# Fitting a minibinder to a universal stress protein

How does a small helical protein cover a surface where greasy side chains lie among charged ones? Burying hydrocarbon is generally favorable, but taking water away from a charge is costly unless a partner replaces it. Our site, on a universal stress protein from Burkholderiales, poses this problem across both helices and loops.

Target sequence: MYKKILVAVDGSHCSDLALDHAIGLAALCDADLQVVHVIDNGYLKYDMGYVDLTDLRAGLIKGGEELLAQAQEKAKARHVRCQTVMIDEIVALGDIAHQIRQLVESSAAELVVLGTHGRHGVSRLLLGSVAESLARQCPVPVLLVRAKDAT

Starting binder, 79 residues: SEVAKLSVDYREELFLFLYYVLDALIKEGNLEEGKRDIREFFAENPQYRAFSSEVARAKTVEELKAALIRLMRELFRKQ

Predicted structure:
């Protein structure tokens, strides 16, 4: 029985399904749920000297805040105790799996839940890499939630 | 410009997509997979159609990397 469950969300269909599964499991286990969103600052590895980072970062942060607020409302509607965390570490330069592993250790989470793919056509490349890395290196069980293919 | 026609939300979406393709391209070096992902994305998201031709012209990994970075810079260029 899990006492604390961590779920990662990025606004994709897969992560929405992962959130729903995590909420359901937390309800069954009477566990605390923590919902995490990681701001991906990996674009800073590339020459961005002409980019106005103020507007870009503000948009990323606002989008993450809205995403976490919606997740908290879903958990509350199911009577699941829920905390949200946004990670915005510029020095991590997009190493999302590492940041999630660090949060697992500091939060004492017993299960990590995430989607196998991100947003359609985009995040499957990067989020698949995060899922693969966590499946290999995460110190607790990892539940990967896959979206059903449209047929 | 074509960027001015996009809302901030659309610019963020396109920026993140271009970044994810760039990151995969740097790690894997697969030009044809990168171009396929771009074609599929623009087919599903016609609001970005104006940005597709420059990326489609890339014939090498280095050309595609340069095109991706240039577009990312343009989406949030300082005034």
């Amino acid at each position: 029985m899990y006492k604390k469950i961590l779920v990662a969300v990025d606004g994709s269909h897969c992560s929405d399904l992962a959130l729903d599964h995590a909420i359901g499991l937390a309800a069954l286990c009477d566990a605390d749920l923590q919902v995490v969103h990681v701001i991906d600052n990996g674009y800073l590895k590339y020459d961005m000297g002409y980019v106005d980072l103020t507007d870009l970062r503000a948009g990323l942060i606002k989008g993450g805040e809205e995403l976490l607020a919606q997740a908290q409302e879903k958990a509350k509607a199911r009577h699941v105790r829920c905390q949200t965390v946004m990670i915005d570490e510029i020095v991590a330069l997009g190493d999302i799996a590492h940041q999630i592993r660090q949060l697992v250790e500091s939060s004492a989470a017993e299960l990590v839940v995430l989607g196998t793919h991100g947003r359609h056509g985009v995040s499957r490349l990067l989020l698949g890499s995060v899922a693969e890395s966590l499946a290999r290196q995460c110190p607790v069980p990892v539940l990967l939630v896959r979206a059903k293919d449209a047929t | 410009s074509e960027v001015a026609k996009l809302s901030v939300d659309y610019r963020e979406e396109l920026f993140l997509f271009l970044y994810y393709v760039l990151d995969a391209l740097i790690k894997e070096g697969n030009l044809e997979e990168g171009k396929r992902d771009i074609r599929e994305f623009f087919a599903e998201n016609p609001q970005y159609r104006a940005f597709s031709s420059e990326v489609a012209r890339a014939k090498t990994v280095e050309e595609l990397k340069a095109a991706l970075i240039r577009l990312m810079r343009e989406l949030f260029r300082k005034q």

Every structure here, and every gain, loss or tie, is computed rather than measured. Each step edits the running best, initially the starting binder, and is compared with it. Target residues are always labelled as such; all others belong to the binder.

## 1. E12->I

My read on E12->I is a probable gain in predicted affinity. In helix 1, both side chains rest against target G59. Glycine offers no partner for a charge, so a nonpolar neighbor plausibly suits it better. Elsewhere, Y20 meets target H120, and E33 gains a salt bridge to target R124. We carry I12 forward.

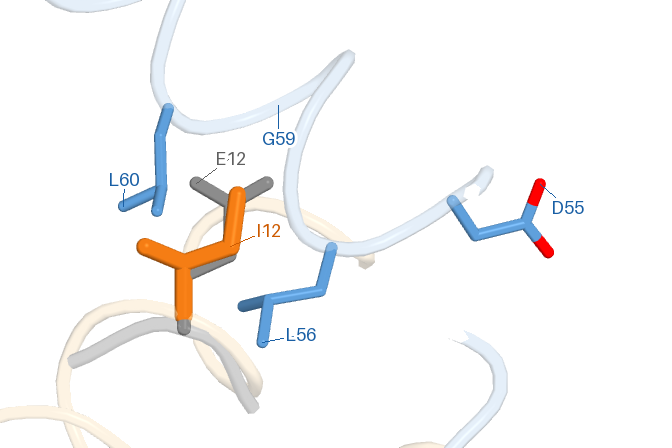
E12->I beside target D55, L56, G59 and L60, with the old side chain gray, the new one orange and target residues blue. In every panel, a dashed line is a polar contact in that particular model; the description keeps to bonds found in a majority of the models.

## 2. Y19->L

One would expect the Y19->L variant to bind about as tightly as the running best. Y19, in helix 1, lies against target D40, G42, Y43 and Y46 and hydrogen-bonds to the aspartate. Leucine loses target D40 but keeps the others, suggesting that packing matters more here than the hydrogen bond. Y19 stays.

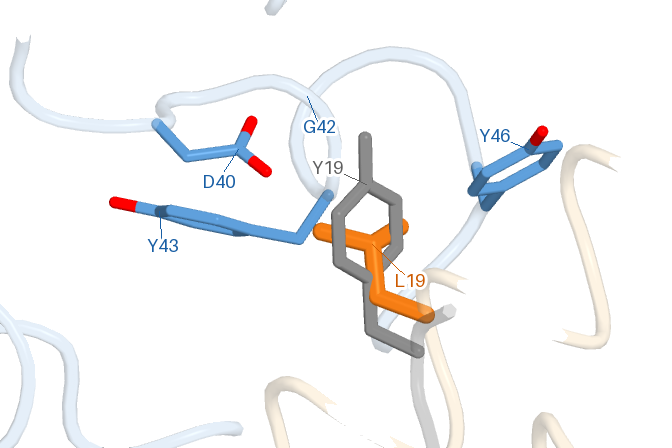
Y19->L with target D40, G42, Y43 and Y46.

## 3. R77->M

The R77->M variant's predicted binding parallels that of the running best. This loop arginine only grazes target Y50 and D52, and methionine only grazes target V51, while I12 picks up target L56. So peripheral a side chain probably contributes little either way. The edit is not kept.

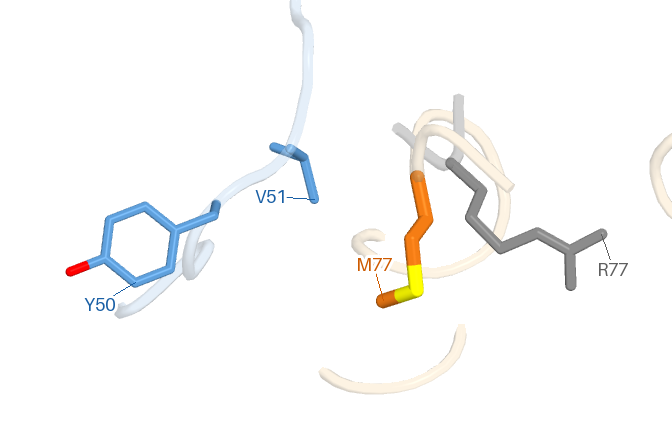
R77->M near target Y50 and V51.

## 4. E33->D

In silico, the affinity of the E33->D variant is on par with the running best. Both acids, projecting from helix 2, form a salt bridge with target R124. The long, flexible arginine can presumably accommodate a partner one methylene shorter. We keep E33.

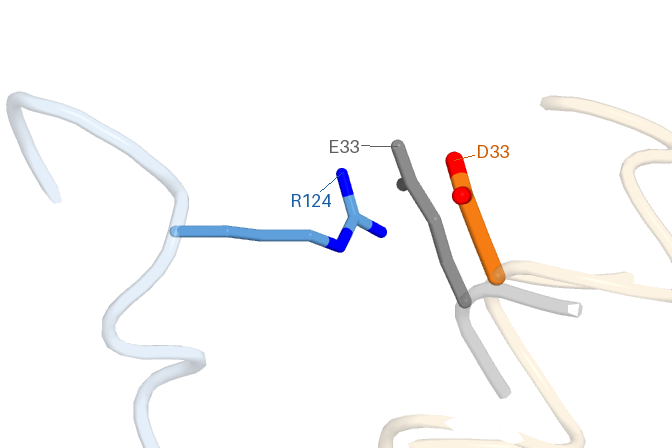
E33->D beside target R124.

## 5. R77->A and K78->N

With R77->A and K78->N, modelled binding holds steady. Position 77 remains marginal. K78, in the same loop, touches target Y50, V51 and D52 and shares a backbone hydrogen bond with that tyrosine, whereas asparagine makes no lasting contact. F76 also loses its backbone bond to target D52.

New packing of I12 on target L56 and R73 on target M48 may compensate, though the contacts do not clearly explain the tie. Neither edit is kept.

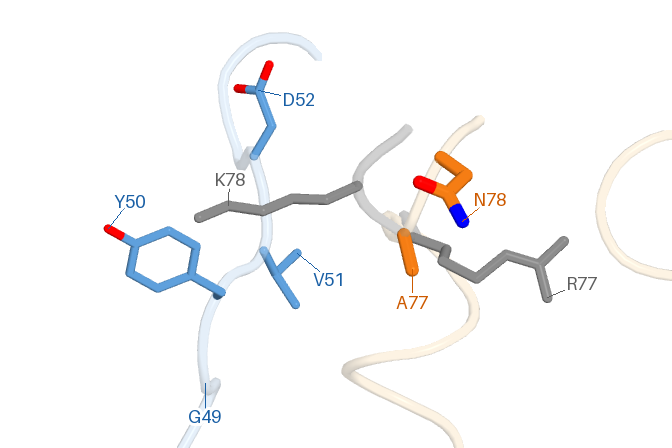
R77->A and K78->N with target G49, Y50, V51 and D52.

## 6. L22->E

For L22->E, the model expects binding to fall sharply. L22, in helix 1, packs against target Y46, while glutamate hydrogen-bonds to it. The binder shifts, D23 loses its own hydrogen bond to that tyrosine, and Y20 leaves target H120. The new bond probably cannot repay the cost of placing a charge where hydrocarbon covers an aromatic ring. L22 stays.

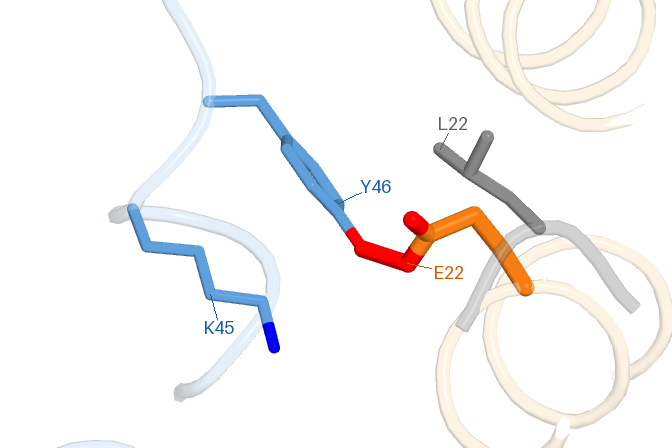
L22->E beside target K45 and Y46.

## 7. F76->R

I read F76->R as a large loss in predicted affinity. F76, in helix 4, sits against target D55 and L56, and its backbone hydrogen-bonds to that of target D52. The arginine variant cannot be placed reliably, so its contacts are unknown. A reasonable inference is that a flexible cation cannot replace the nonpolar ring as an anchor. We keep F76.

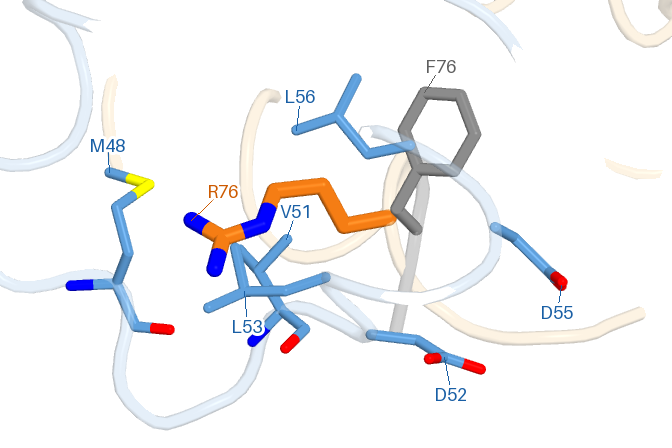
F76->R laid onto the earlier design's pose, with target M48, V51, D52, L53, D55 and L56.

## 8. L16->W

One would expect the L16->W variant to bind more weakly than the running best. L16, in helix 1, touches target L60 and R119; tryptophan reaches target D40, Y43, L60 and H120. Meanwhile, Y19 loses its hydrogen bond to target D40, and I12 moves from target G59 to target L56. The bulky indole may crowd its neighbors: touching more residues need not mean fitting better. The edit is dropped.

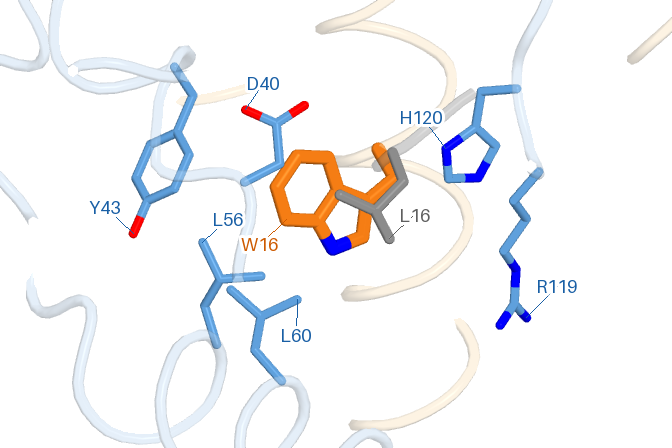
L16->W among target D40, Y43, L56, L60, R119 and H120.

## 9. E33->D and K78->S

Computed binding of the variant with E33->D and K78->S matches the running best. Aspartate again preserves the salt bridge to target R124. Serine packs less widely than lysine, but keeps the backbone bond to target Y50 and adds another hydrogen bond to that backbone. The lysine side chain thus seems dispensable. Neither edit is carried forward.

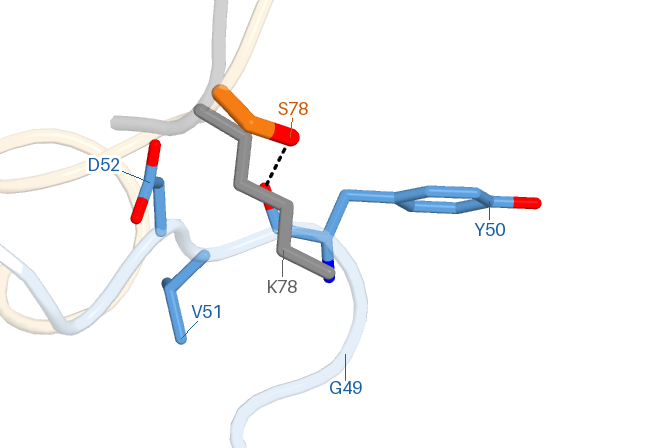
K78->S with target G49, Y50, V51 and D52.

## 10. D37->I and R77->A

In silico, D37->I with R77->A improves affinity over the running best. In helix 2, position 37 trades a salt bridge with target R124 for packing against target V122, while A77 stays at the fringe. V8 now meets target D55 as F76 leaves it, and I12 moves from target G59 to target L56.

Nonpolar burial may be worth more than a salt bridge that competes with water. Still, neither edit is tested alone, so the credit belongs to the pair, and both go forward.

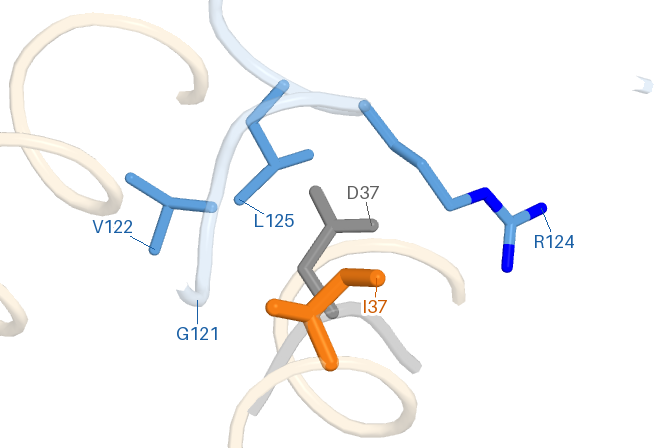
D37->I beside target G121, V122, R124 and L125.

## 11. I12->L and I37->L

With I12->L and I37->L, predicted binding deteriorates. Position 12 moves from target L56 to target G59 and L60, position 37 loses its hold on target V122, and V8 leaves target D55. Leucine and isoleucine are isomers that branch at different carbons, so shape is the likely cause, though we cannot tell which edit is responsible. Both isoleucines stay.

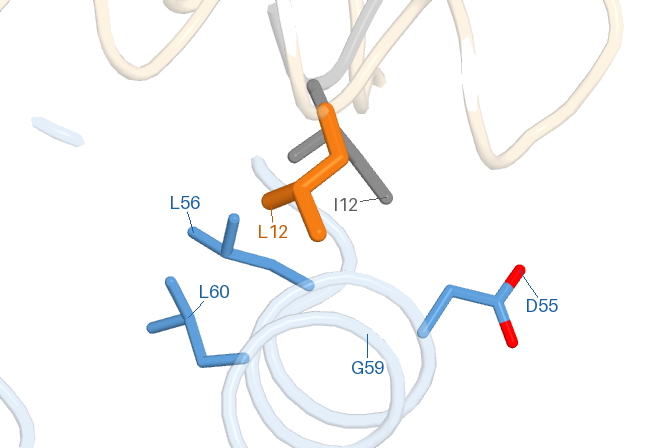
I12->L with target D55, L56, G59 and L60.

## 12. I12->F

For I12->F, the model expects a steep drop in binding. Isoleucine touches target L56, whereas phenylalanine spreads over target L56, G59 and L60, and V8 again loses target D55. The ring may be too large for the helices to sit closely, although the contacts alone do not explain so large a loss. We keep I12.

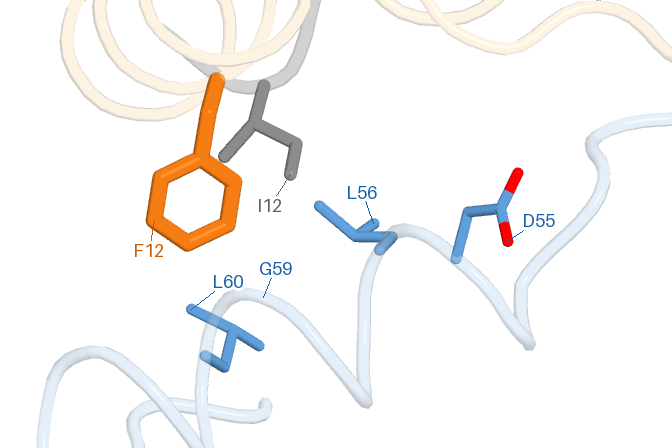
I12->F with target D55, L56, G59 and L60.

## 13. F76->K

My read on F76->K is a large loss in computed affinity. In the running best, F76 nestles against target L53 and L56 and retains its backbone bond to target D52. Lysine, like arginine, yields no trustworthy bound arrangement. Both results suggest that a positive charge is a poor substitute for a ring beside these leucines. F76 stays.

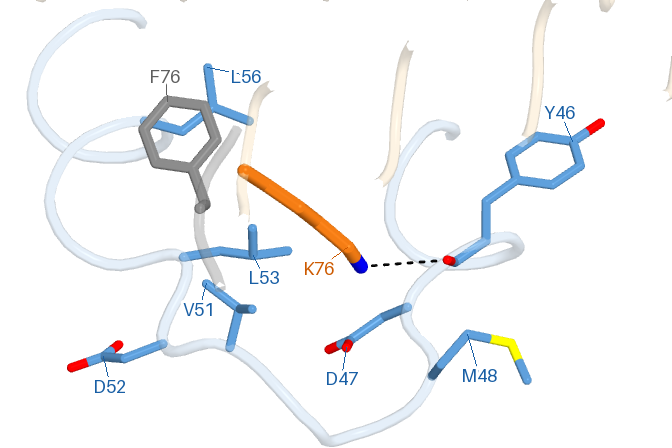
F76->K with target Y46, D47, M48, V51, D52, L53 and L56.

## 14. F15->Y

One would expect the F15->Y variant to bind less tightly than the running best. F15, in helix 1, lies among target Y43, M48 and L56; tyrosine exchanges the methionine for target L53. Nearby, L16 leaves target L60, and Y19 switches its hydrogen bond from target D40 to the backbone of target G42. Accommodating a hydroxyl in this largely nonpolar patch probably disturbs the packing. We keep F15.

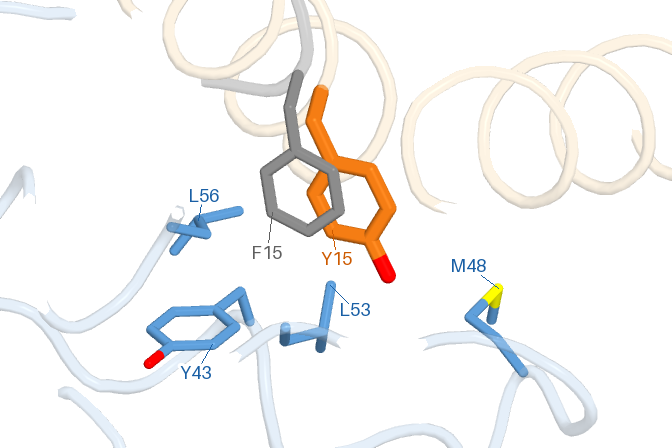
F15->Y among target Y43, M48, L53 and L56.

## 15. Y19->G and R36->Q

The variant with Y19->G and R36->Q underperforms the running best in predicted binding. Glycine gives up the tyrosine's contacts with target D40, G42, Y43 and Y46, and it generally destabilizes helices. Glutamine, in helix 2, removes a positive charge near target R124 and scarcely contacts it. Lost packing may outweigh any relief from repulsion, but the two effects are not separated. Neither edit is kept.

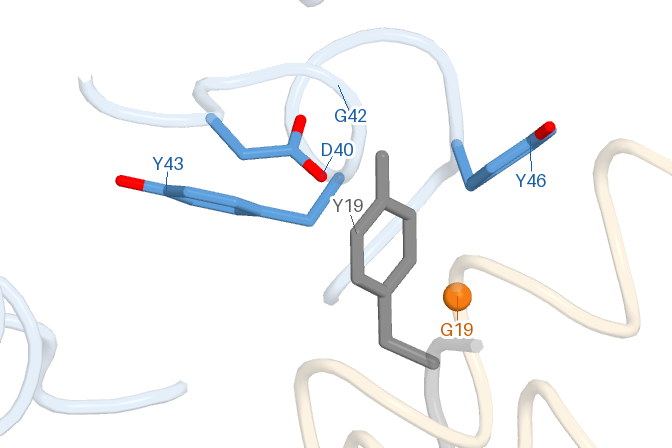
Y19->G with target D40, G42, Y43 and Y46.

## 16. L16->M

In silico, L16->M raises affinity above that of the running best. Methionine keeps leucine's contact with target L60 and adds target L56, while E33 gains contact with target L125. A slender, flexible chain can plausibly reach farther than leucine without tryptophan's bulk. We carry M16 forward.

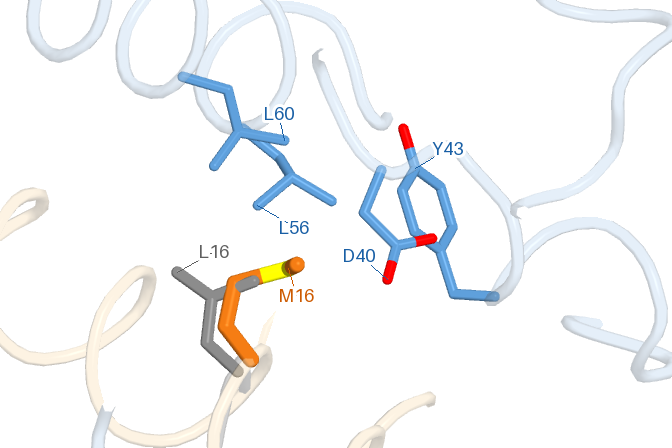
L16->M among target D40, Y43, L56 and L60.

## What this target wants from a binder

The best design of the series combines E12->I, L16->M, D37->I and R77->A, and is predicted to bind far better than the start.

Its sequence: SEVAKLSVDYRIELFMFLYYVLDALIKEGNLEEGKRIIREFFAENPQYRAFSSEVARAKTVEELKAALIRLMRELFAKQ

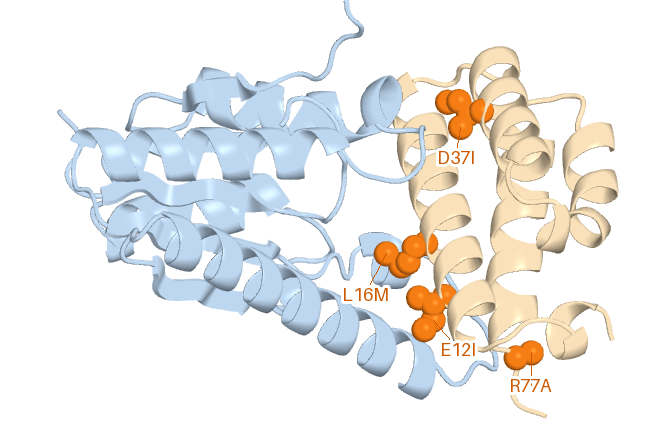
The whole final complex, with the target pale blue, the binder pale orange and side chains that differ from the start as orange spheres.

The predictions favor nonpolar side chains of well-matched size along helix 1: isoleucine at 12 and flexible methionine at 16 against the target helix bearing L56 and L60, phenylalanine at 15 against target Y43 and M48, and leucine at 22 against target Y46. At 19, either tyrosine or leucine supplies the packing. Beyond this helix, they favor phenylalanine at 76 against target L53 and L56, and isoleucine at 37 against target V122 and L125, though support for I37 comes only from paired edits.

Polar contacts accompany this core in the model, including salt bridges from D23 to target K45 and from R73 to target D47, which no edit tests directly. Positions 33, 77 and 78 appear tolerant of the replacements tried.

The predictions weigh most heavily against an acid at 22, a positive charge at 76 and an aromatic ring at 12. They also disfavor tryptophan at 16, a hydroxyl at 15, leucines at 12 and 37 together, and glycine at 19 paired with glutamine at 36.